# Fitting a helical minibinder to a β-sheet surface

An exposed β-sheet poses an awkward chemical problem. Its backbone groups are mostly paired with one another, so a binder must work largely with side chains, covering the greasy ones without stranding their polar neighbours away from water. Here the strands belong to an endospore appendages core domain-containing protein from Bacillaceae, and the binder has 70 residues.

Target sequence: MCGSQGSNLDCCCCPNRVVFQEKICGNLTGPLPVSGTTSFVAWVAPAVNDYFQGTFEIFNAGPAGTISAEVIDTSGTIFPIVATPGNSISVSVNNPASLTIISVPLGTSGTFCINLYKSIFA

Starting binder: SMEAYIAVIAQLLEAPYEEAERGVRAWESGEYREALRFYEKQLRRLEGDPQKAAFIRQRIRILRRKIAAQ

Predicted starting complex, target first:
């Protein structure tokens, strides 16, 4: 932090914040859960979590059945995603903590894509 | 849809749809004590399944934090 003097309104020593976008995609092939498990964690935020927003997309390539997933934010709020065959569903979540795939039926395939935004000092 | 998500939760937890619906909608609406009762009931039934119990315990921890913050 620095102080401005005279007619200058901005502090020249204040760090600029820069927003970075990161994209993570993966394939989903049923069955999920695999026998002996209940879910598949596709993404989890790091312990030092600068991600202030993310957009989470599930695409269901079909041919039948639904793909179910959920995003949980850092406060524990659950944002469900349920994609029907042939369709994509996306949700944008502030302060995301994880994306978990709850169910992909046997014989169903699809993708997930995550766009993450973090703010860092340049 | 919310109904499809509820069906997945009911199937995962081997619980009646109507009970899962009450628990899921309670969480969505901020009635965390009711949601907690649902998951505590499921934990008693499923504590012999380590993976399902772990899933339920995570949800119970979140709910207890939300209740404490009210």
């Amino acid at each position: 932090m620095c102080g401005s003097q005279g007619s200058n309104l901005d502090c020249c020593c204040c760090p600029n914040r820069v927003v970075f976008q990161e994209k993570i995609c993966g394939n989903l092939t049923g069955p999920l859960p695999v026998s002996g498990t209940t879910s598949f964690v596709a993404w989890v935020a790091p312990a030092v979590n600068d991600y202030f927003q993310g957009t989470f997309e599930i695409f269901n390539a079909g041919p039948a059945g639904t793909i179910s997933a959920e995003v949980i934010d850092t406060s524990g709020t659950i944002f469900p995603i349920v994609a029907t065959p042939g369709n994509s569903i996306s949700v944008s979540v502030n302060n995301p903590a994880s994306l978990t795939i709850i169910s992909v039926p046997l014989g169903t395939s699809g993708t997930f894509c995550i766009n993450l935004y973090k703010s860092i000092f340049a | 849809s919310m109904e499809a998500y509820i069906a997945v939760i009911a199937q995962l937890l081997e619980a009646p749809y109507e009970e899962a619906e009450r628990g899921v909608r309670a969480w969505e609406s901020g009635e965390y004590r009711e949601a907690l009762r649902f998951y505590e009931k499921q934990l008693r039934r499923l504590e012999g399944d380590p993976q399902k119990a772990a899933f339920i315990r995570q949800r119970i921890r979140i709910l207890r934090r939300k209740i404490a913050a009210q």

All structures and changes in binding here are computed, not measured. Each variant is compared with the parent, the best design so far. Mutations are always in the binder, and target residues are labelled as such.

## 1. M2V/Y5Q

M2 and Y5 sit in helix 1, their contacts unknown because the starting binder cannot be placed reliably on the target. Does M2V/Y5Q leave predicted binding intact?

Result: No, it impairs it. The variant's placement is also uncertain, so contacts offer no explanation.

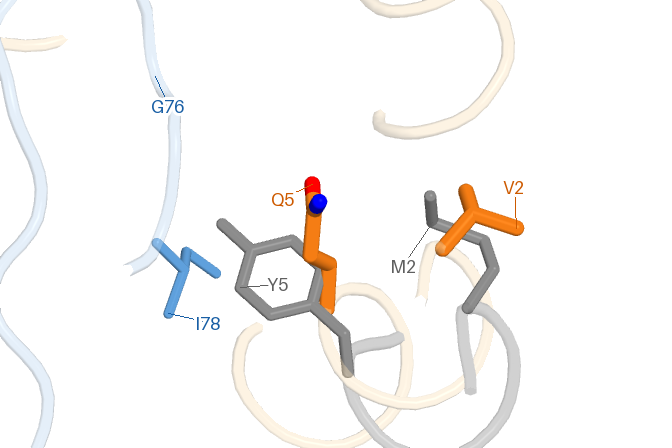
M2V/Y5Q near target G76 and I78, with the parent overlaid on the variant's pose, old side chains gray, new ones orange and target residues blue. In every panel, a dashed line is a polar contact in that particular model; some don't hold up in repeat predictions, and the text doesn't count them.

## 2. Y5F/F55G

Y5F removes a hydroxyl from helix 1, and F55G removes a ring from helix 4. Is this an improvement or a regression?

Result: A predicted regression. No dependable pose emerges, though glycine may destabilize the helix.

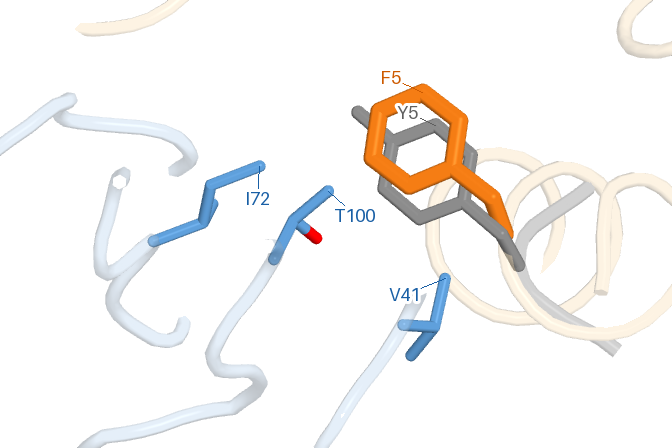
Y5F with target V41, I72 and T100, the parent overlaid on the variant's pose.

## 3. Y5I/Q51N

Y5 becomes a branched aliphatic residue, while Q51 in helix 4 shortens by one carbon. Is the pair affinity-enhancing, affinity-reducing or neutral?

Result: Affinity-reducing, by prediction. The docking remains too uncertain to say why.

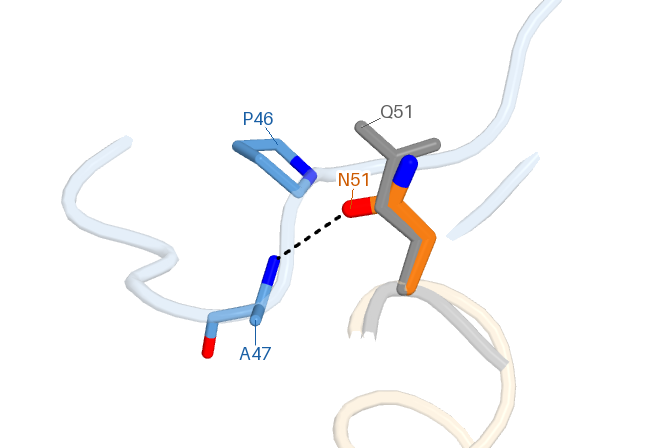
Q51N with target P46 and A47, the parent superimposed on the variant.

## 4. A4Y/R59N

Helix 1 gains a ring at A4, and helix 4 loses the charge of R59. How does predicted binding shift, if at all?

Result: It shifts downward, with no trustworthy interface to interpret.

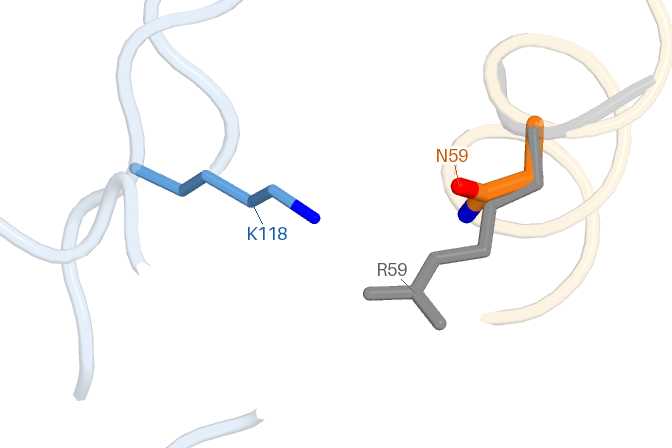
R59N with target K118, the parent superimposed on the variant.

## 5. K66F

K66, late in helix 4, trades its charge for an aromatic ring. Does modelled binding hold up?

Result: No, it weakens. The binder's position stays unresolved.

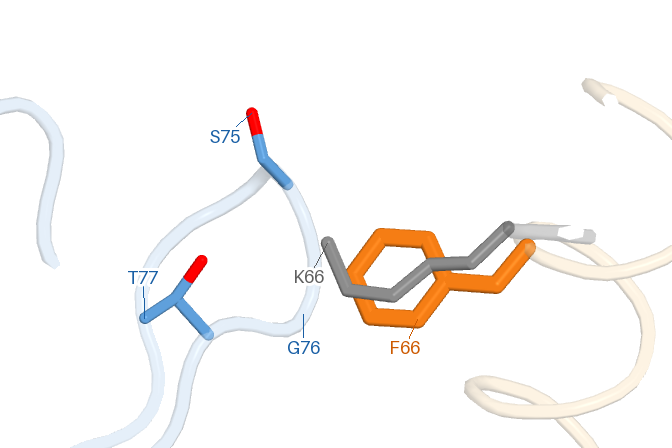
K66F with target S75, G76 and T77.

## 6. K66R

The same lysine becomes arginine, keeping its positive charge. Is that a step forward or back?

Result: A step back in predicted binding. Without a reliable pose, the preference for lysine is unexplained.

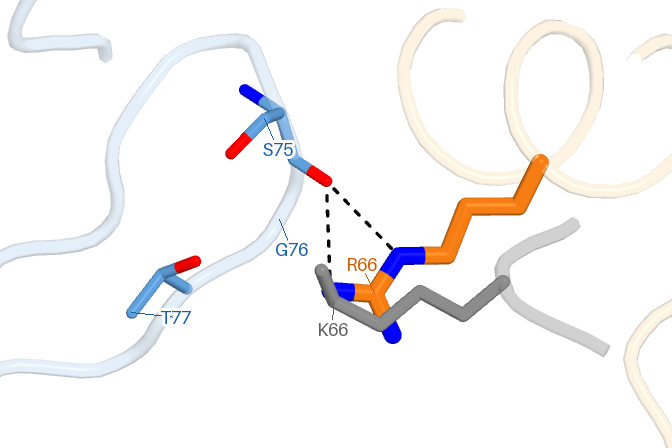
K66R with target S75, G76 and T77.

## 7. L12D/F55W

L12D puts an acid in helix 1, and F55W enlarges a ring in helix 4. How should their effect on affinity be classed?

Result: Affinity-reducing in the model. Placement is still doubtful, and neither mutation can be singled out.

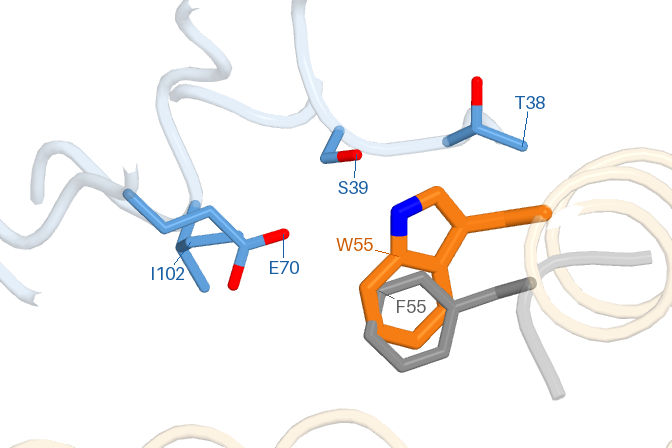
F55W with target T38, S39, E70 and I102.

## 8. M2V/Y5L

M2 and Y5 both become branched aliphatic residues. Which way, if any, does predicted binding move?

Result: Downward, again without interpretable contacts. Every Y5 replacement so far has come with a second mutation, so its own effect is unclear.

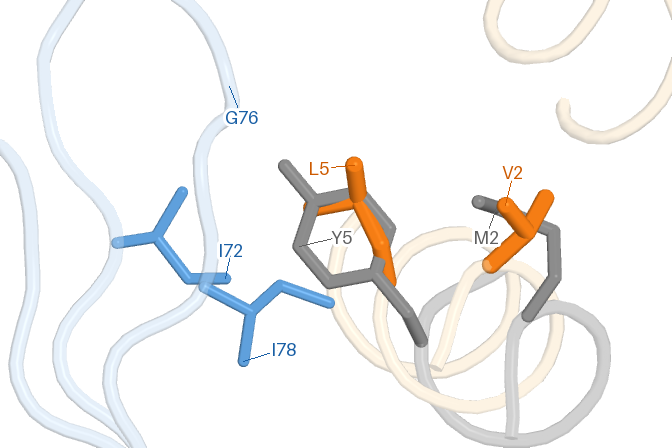
M2V/Y5L with target I72, G76 and I78, the parent overlaid on the variant's pose.

## 9. E28F

E28, an acid in helix 2 with no known partner, becomes phenylalanine. Does predicted binding survive the swap?

Result: Yes, and it improves greatly, making this the new parent. The binder now takes a credible pose, with F28 against target I78 and P80. The ring probably covers a nonpolar patch where a carboxylate would be costly to bury.

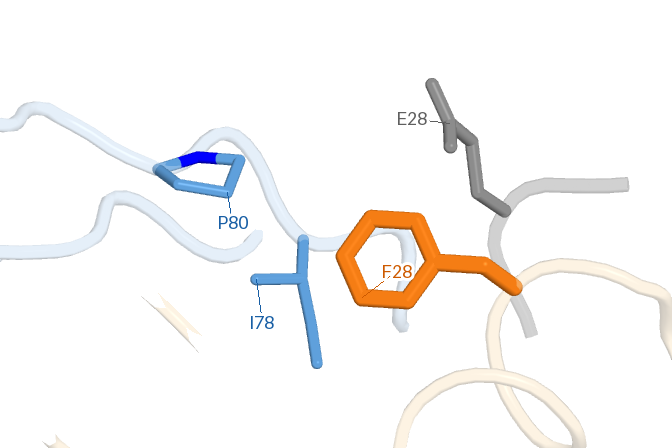
E28F with target I78 and P80.

## 10. I62Y/K66G

In helix 4, I62 rests against target I72 and G76, while K66 hydrogen-bonds to the backbone of target S75. Is I62Y/K66G an improvement or a regression?

Result: A large predicted regression, and the pose becomes uncertain. Tyrosine may crowd a snug spot, and glycine has no side chain to make that bond. Either could be responsible.

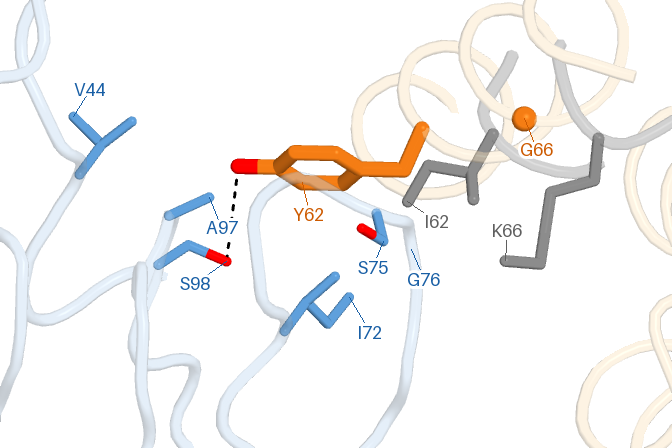
I62Y/K66G with target I72, S75, G76 and S98.

## 11. W27K/Q51E

W27 in helix 2 contacts target I78, and Q51 lies against target T38 and F40. Does making both charged enhance affinity, reduce it or neither?

Result: It sharply reduces predicted affinity, and the binder cannot be placed reliably. Charges beside nonpolar target residues are a plausible cause, though the two effects cannot be separated.

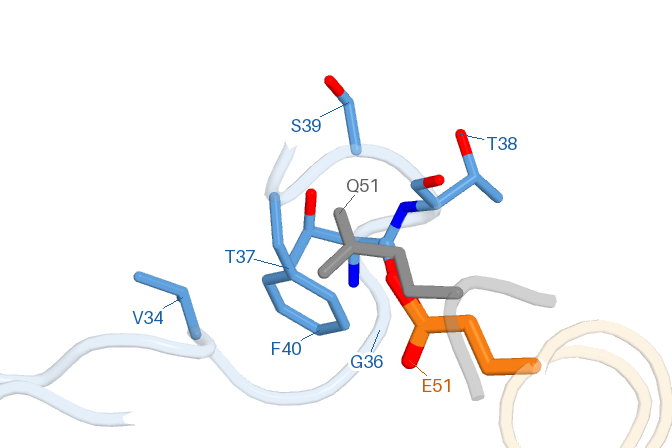
Q51E with target V34, T38 and F40.

## 12. R59H/R65K

R59 forms a salt bridge with target E70, while R65, also in helix 4, has no lasting target contact. How does binding shift with R59H/R65K?

Result: It shifts upward in the prediction, and both mutations carry forward. H59 hydrogen-bonds to target E70, and K65 still lacks a steady partner. A compact histidine may suit this acid better than a flexible arginine, but R59H is not tested alone.

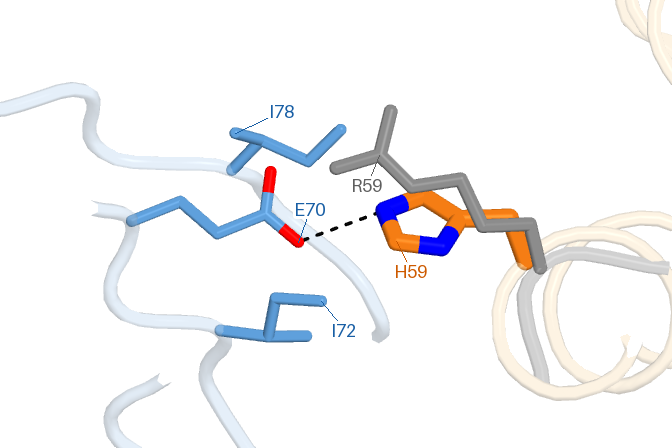
R59H with target E70, I72 and I78.

## 13. Y5F/K66R

Y5 hydrogen-bonds to target E70 and leans on target P80. K66 touches target S75 and bonds to its backbone. Does Y5F/K66R leave predicted binding intact?

Result: No, it impairs it severely. R66 keeps lysine's contacts, while F5 meets target P80 and I102 but cannot bond to the acid. The missing hydroxyl is a likely cause, although K66R alone also hurt the starting design.

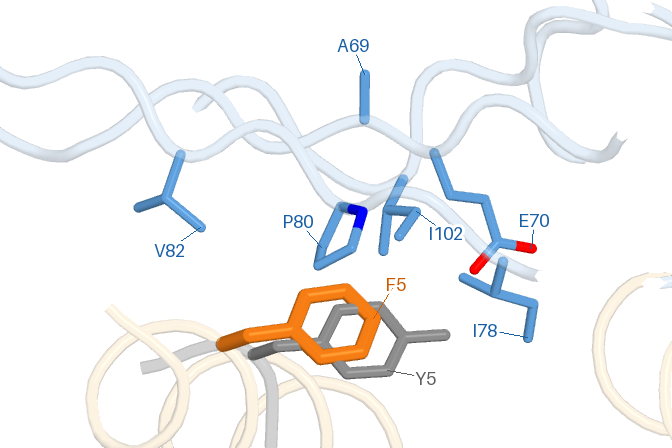
Y5F with target E70, P80 and I102.

## 14. F28V

F28, which covers target I78 and P80, becomes the smaller valine. Is this a gain or a loss against the parent?

Result: A large loss in predicted binding. V28 makes no persistent target contact, suggesting that this position needs reach as well as nonpolar character.

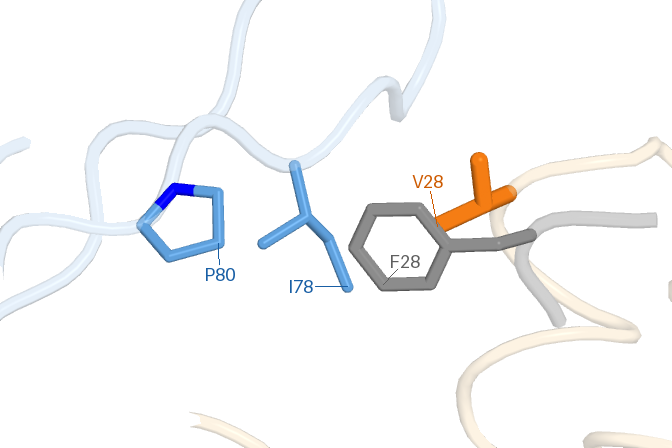
F28V with target I78 and P80.

## 15. V8A/W27L

V8 in helix 1 contacts target S68 and I102. W27 rests on target I78 and now hydrogen-bonds to the backbone of target G76. Is shrinking both affinity-enhancing, affinity-reducing or neutral?

Result: Strongly affinity-enhancing in the model, and this becomes the parent. A8 only grazes target S68, I102 and S103, and L27 just brushes target I78. Elsewhere, Y5 and I9 gain packing against target I102, while Q51 loses a hydrogen bond to the backbone of target V34. Less bulk may let helix 1 seat better, though neither mutation can claim the credit alone.

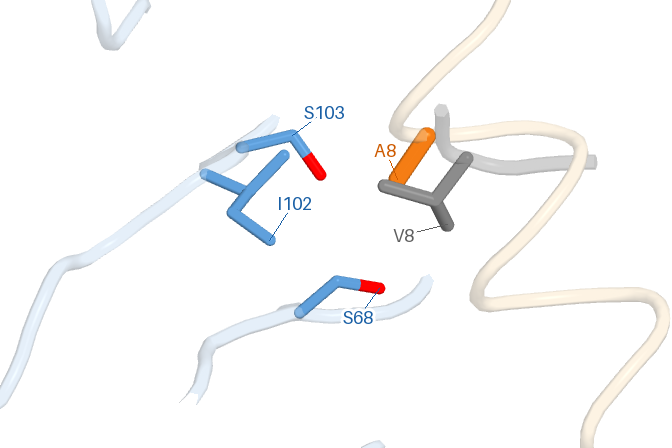
V8A with target S68, I102 and S103.

## 16. S1M/Q58V

S1, at the binder's N-terminal tip, skims target V82, and Q58 in helix 4 lies against target I72. Does S1M/Q58V shift predicted binding?

Result: Not appreciably, so the parent stays. M1 remains marginal, and V58 scarcely reaches target I72. L12 picks up target T38 as Q51 leaves target F40, changes that may offset each other.

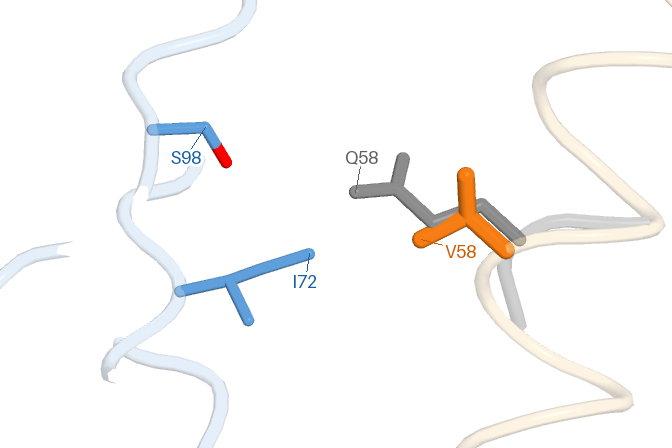
Q58V with target I72 and S98.

## 17. Y5L/Q58Y

Y5 bonds to target E70 and packs against target P80 and I102, while Q58 contacts target I72. Does Y5L/Q58Y preserve modelled binding?

Result: No, it weakens it greatly, and the pose is no longer dependable. Leucine lacks both ring and hydroxyl, which may explain the loss, but a bulky Y58 could also interfere.

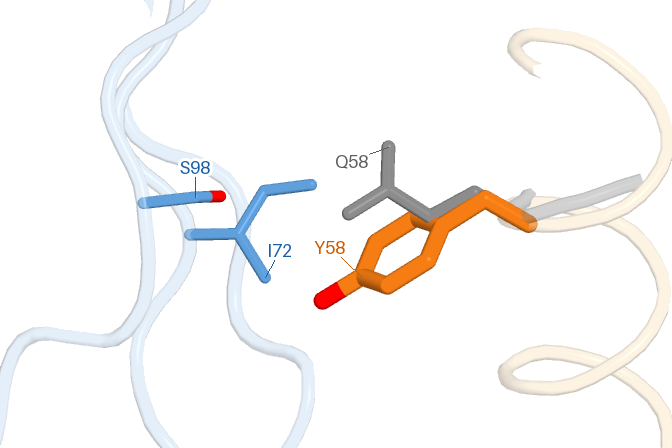
Q58Y with target I72 and S98, the variant overlaid on the parent's pose.

## 18. Y5R

Y5 alone changes, placing arginine where tyrosine meets target E70, P80 and I102. Is this an improvement or a regression?

Result: A large predicted regression. R5 forms a salt bridge with target E70 and still contacts target P80, but no longer target I102. L12 also loses its packing with target I102, and F55 with target E70. Pairing the charge apparently cannot replace the fit of tyrosine.

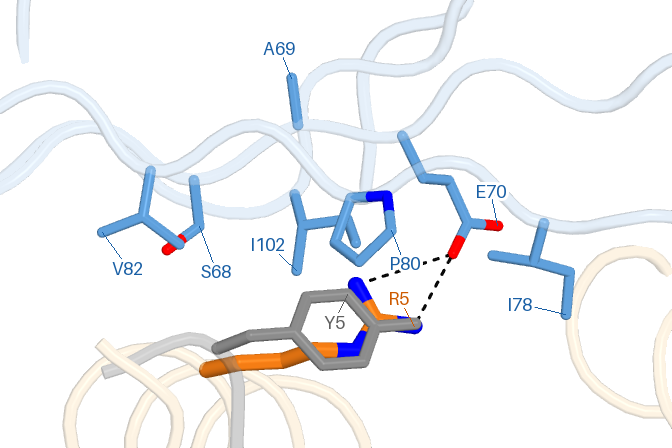
Y5R with target E70, P80 and I102.

## 19. S1M

S1, in glancing contact with target V82, becomes methionine on its own. How should its effect on affinity be classed?

Result: Essentially neutral by prediction, and the parent is kept. M1 hardly engages target V82, probably because the chain end is peripheral. L12 again gains target T38 and Q51 loses target F40, so that exchange does not require Q58V.

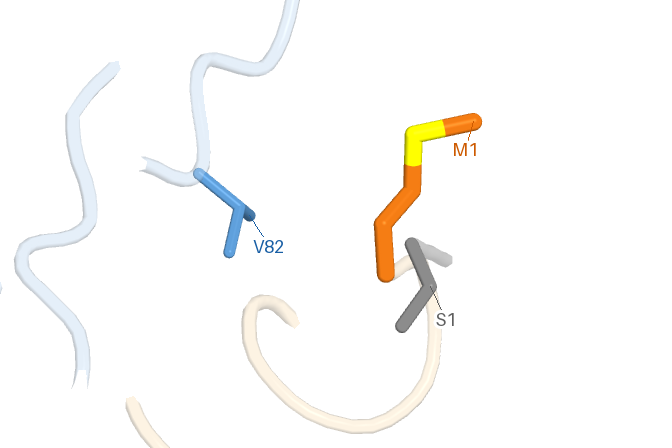
S1M with target V82.

## The best design

The best design carries V8A/W27L/E28F/R59H/R65K. It is predicted to bind far better than the start, with a confidently modelled interface.

Final sequence: SMEAYIAAIAQLLEAPYEEAERGVRALFSGEYREALRFYEKQLRRLEGDPQKAAFIRQHIRILRKKIAAQ

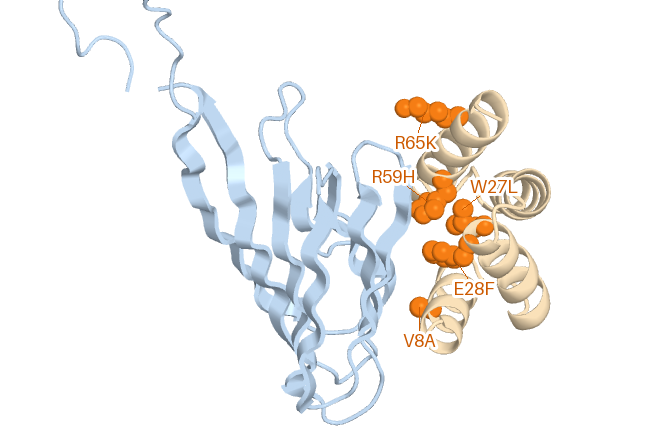
The final complex, with the target pale blue, the binder pale orange and side chains that differ from the start as orange spheres.

## What this target wants from a binder

The predictions favor a large nonpolar side chain at binder position 28 to cover target I78 and P80, where phenylalanine far outperforms glutamate and valine. At position 5 they favor tyrosine, whose ring meets target P80 and I102 while its hydroxyl bonds to target E70. H59 gives that acid a second partner.

Around these, the modelled interface is mostly nonpolar. In helix 1, A4 meets target V82, I9 meets target I102, and L12 spans target P33, F40 and I102. In helix 4, F55 covers target F40, E70, T100 and I102, and I62 fits against target I72 and G76. The polar Q51 and Q58 add packing on target F40 and I72, respectively. None of these is mutated alone, so their individual requirements are less certain.

The predictions also favor modest nonpolar side chains at positions 8 and 27, taken together, and keeping lysine at 66, while position 1 seems tolerant. They argue against trading Y5 for a salt bridge and, on the evidence of paired mutations, against charge at 12, 27 or 51, glycine at 55 or 66, and extra bulk at 62.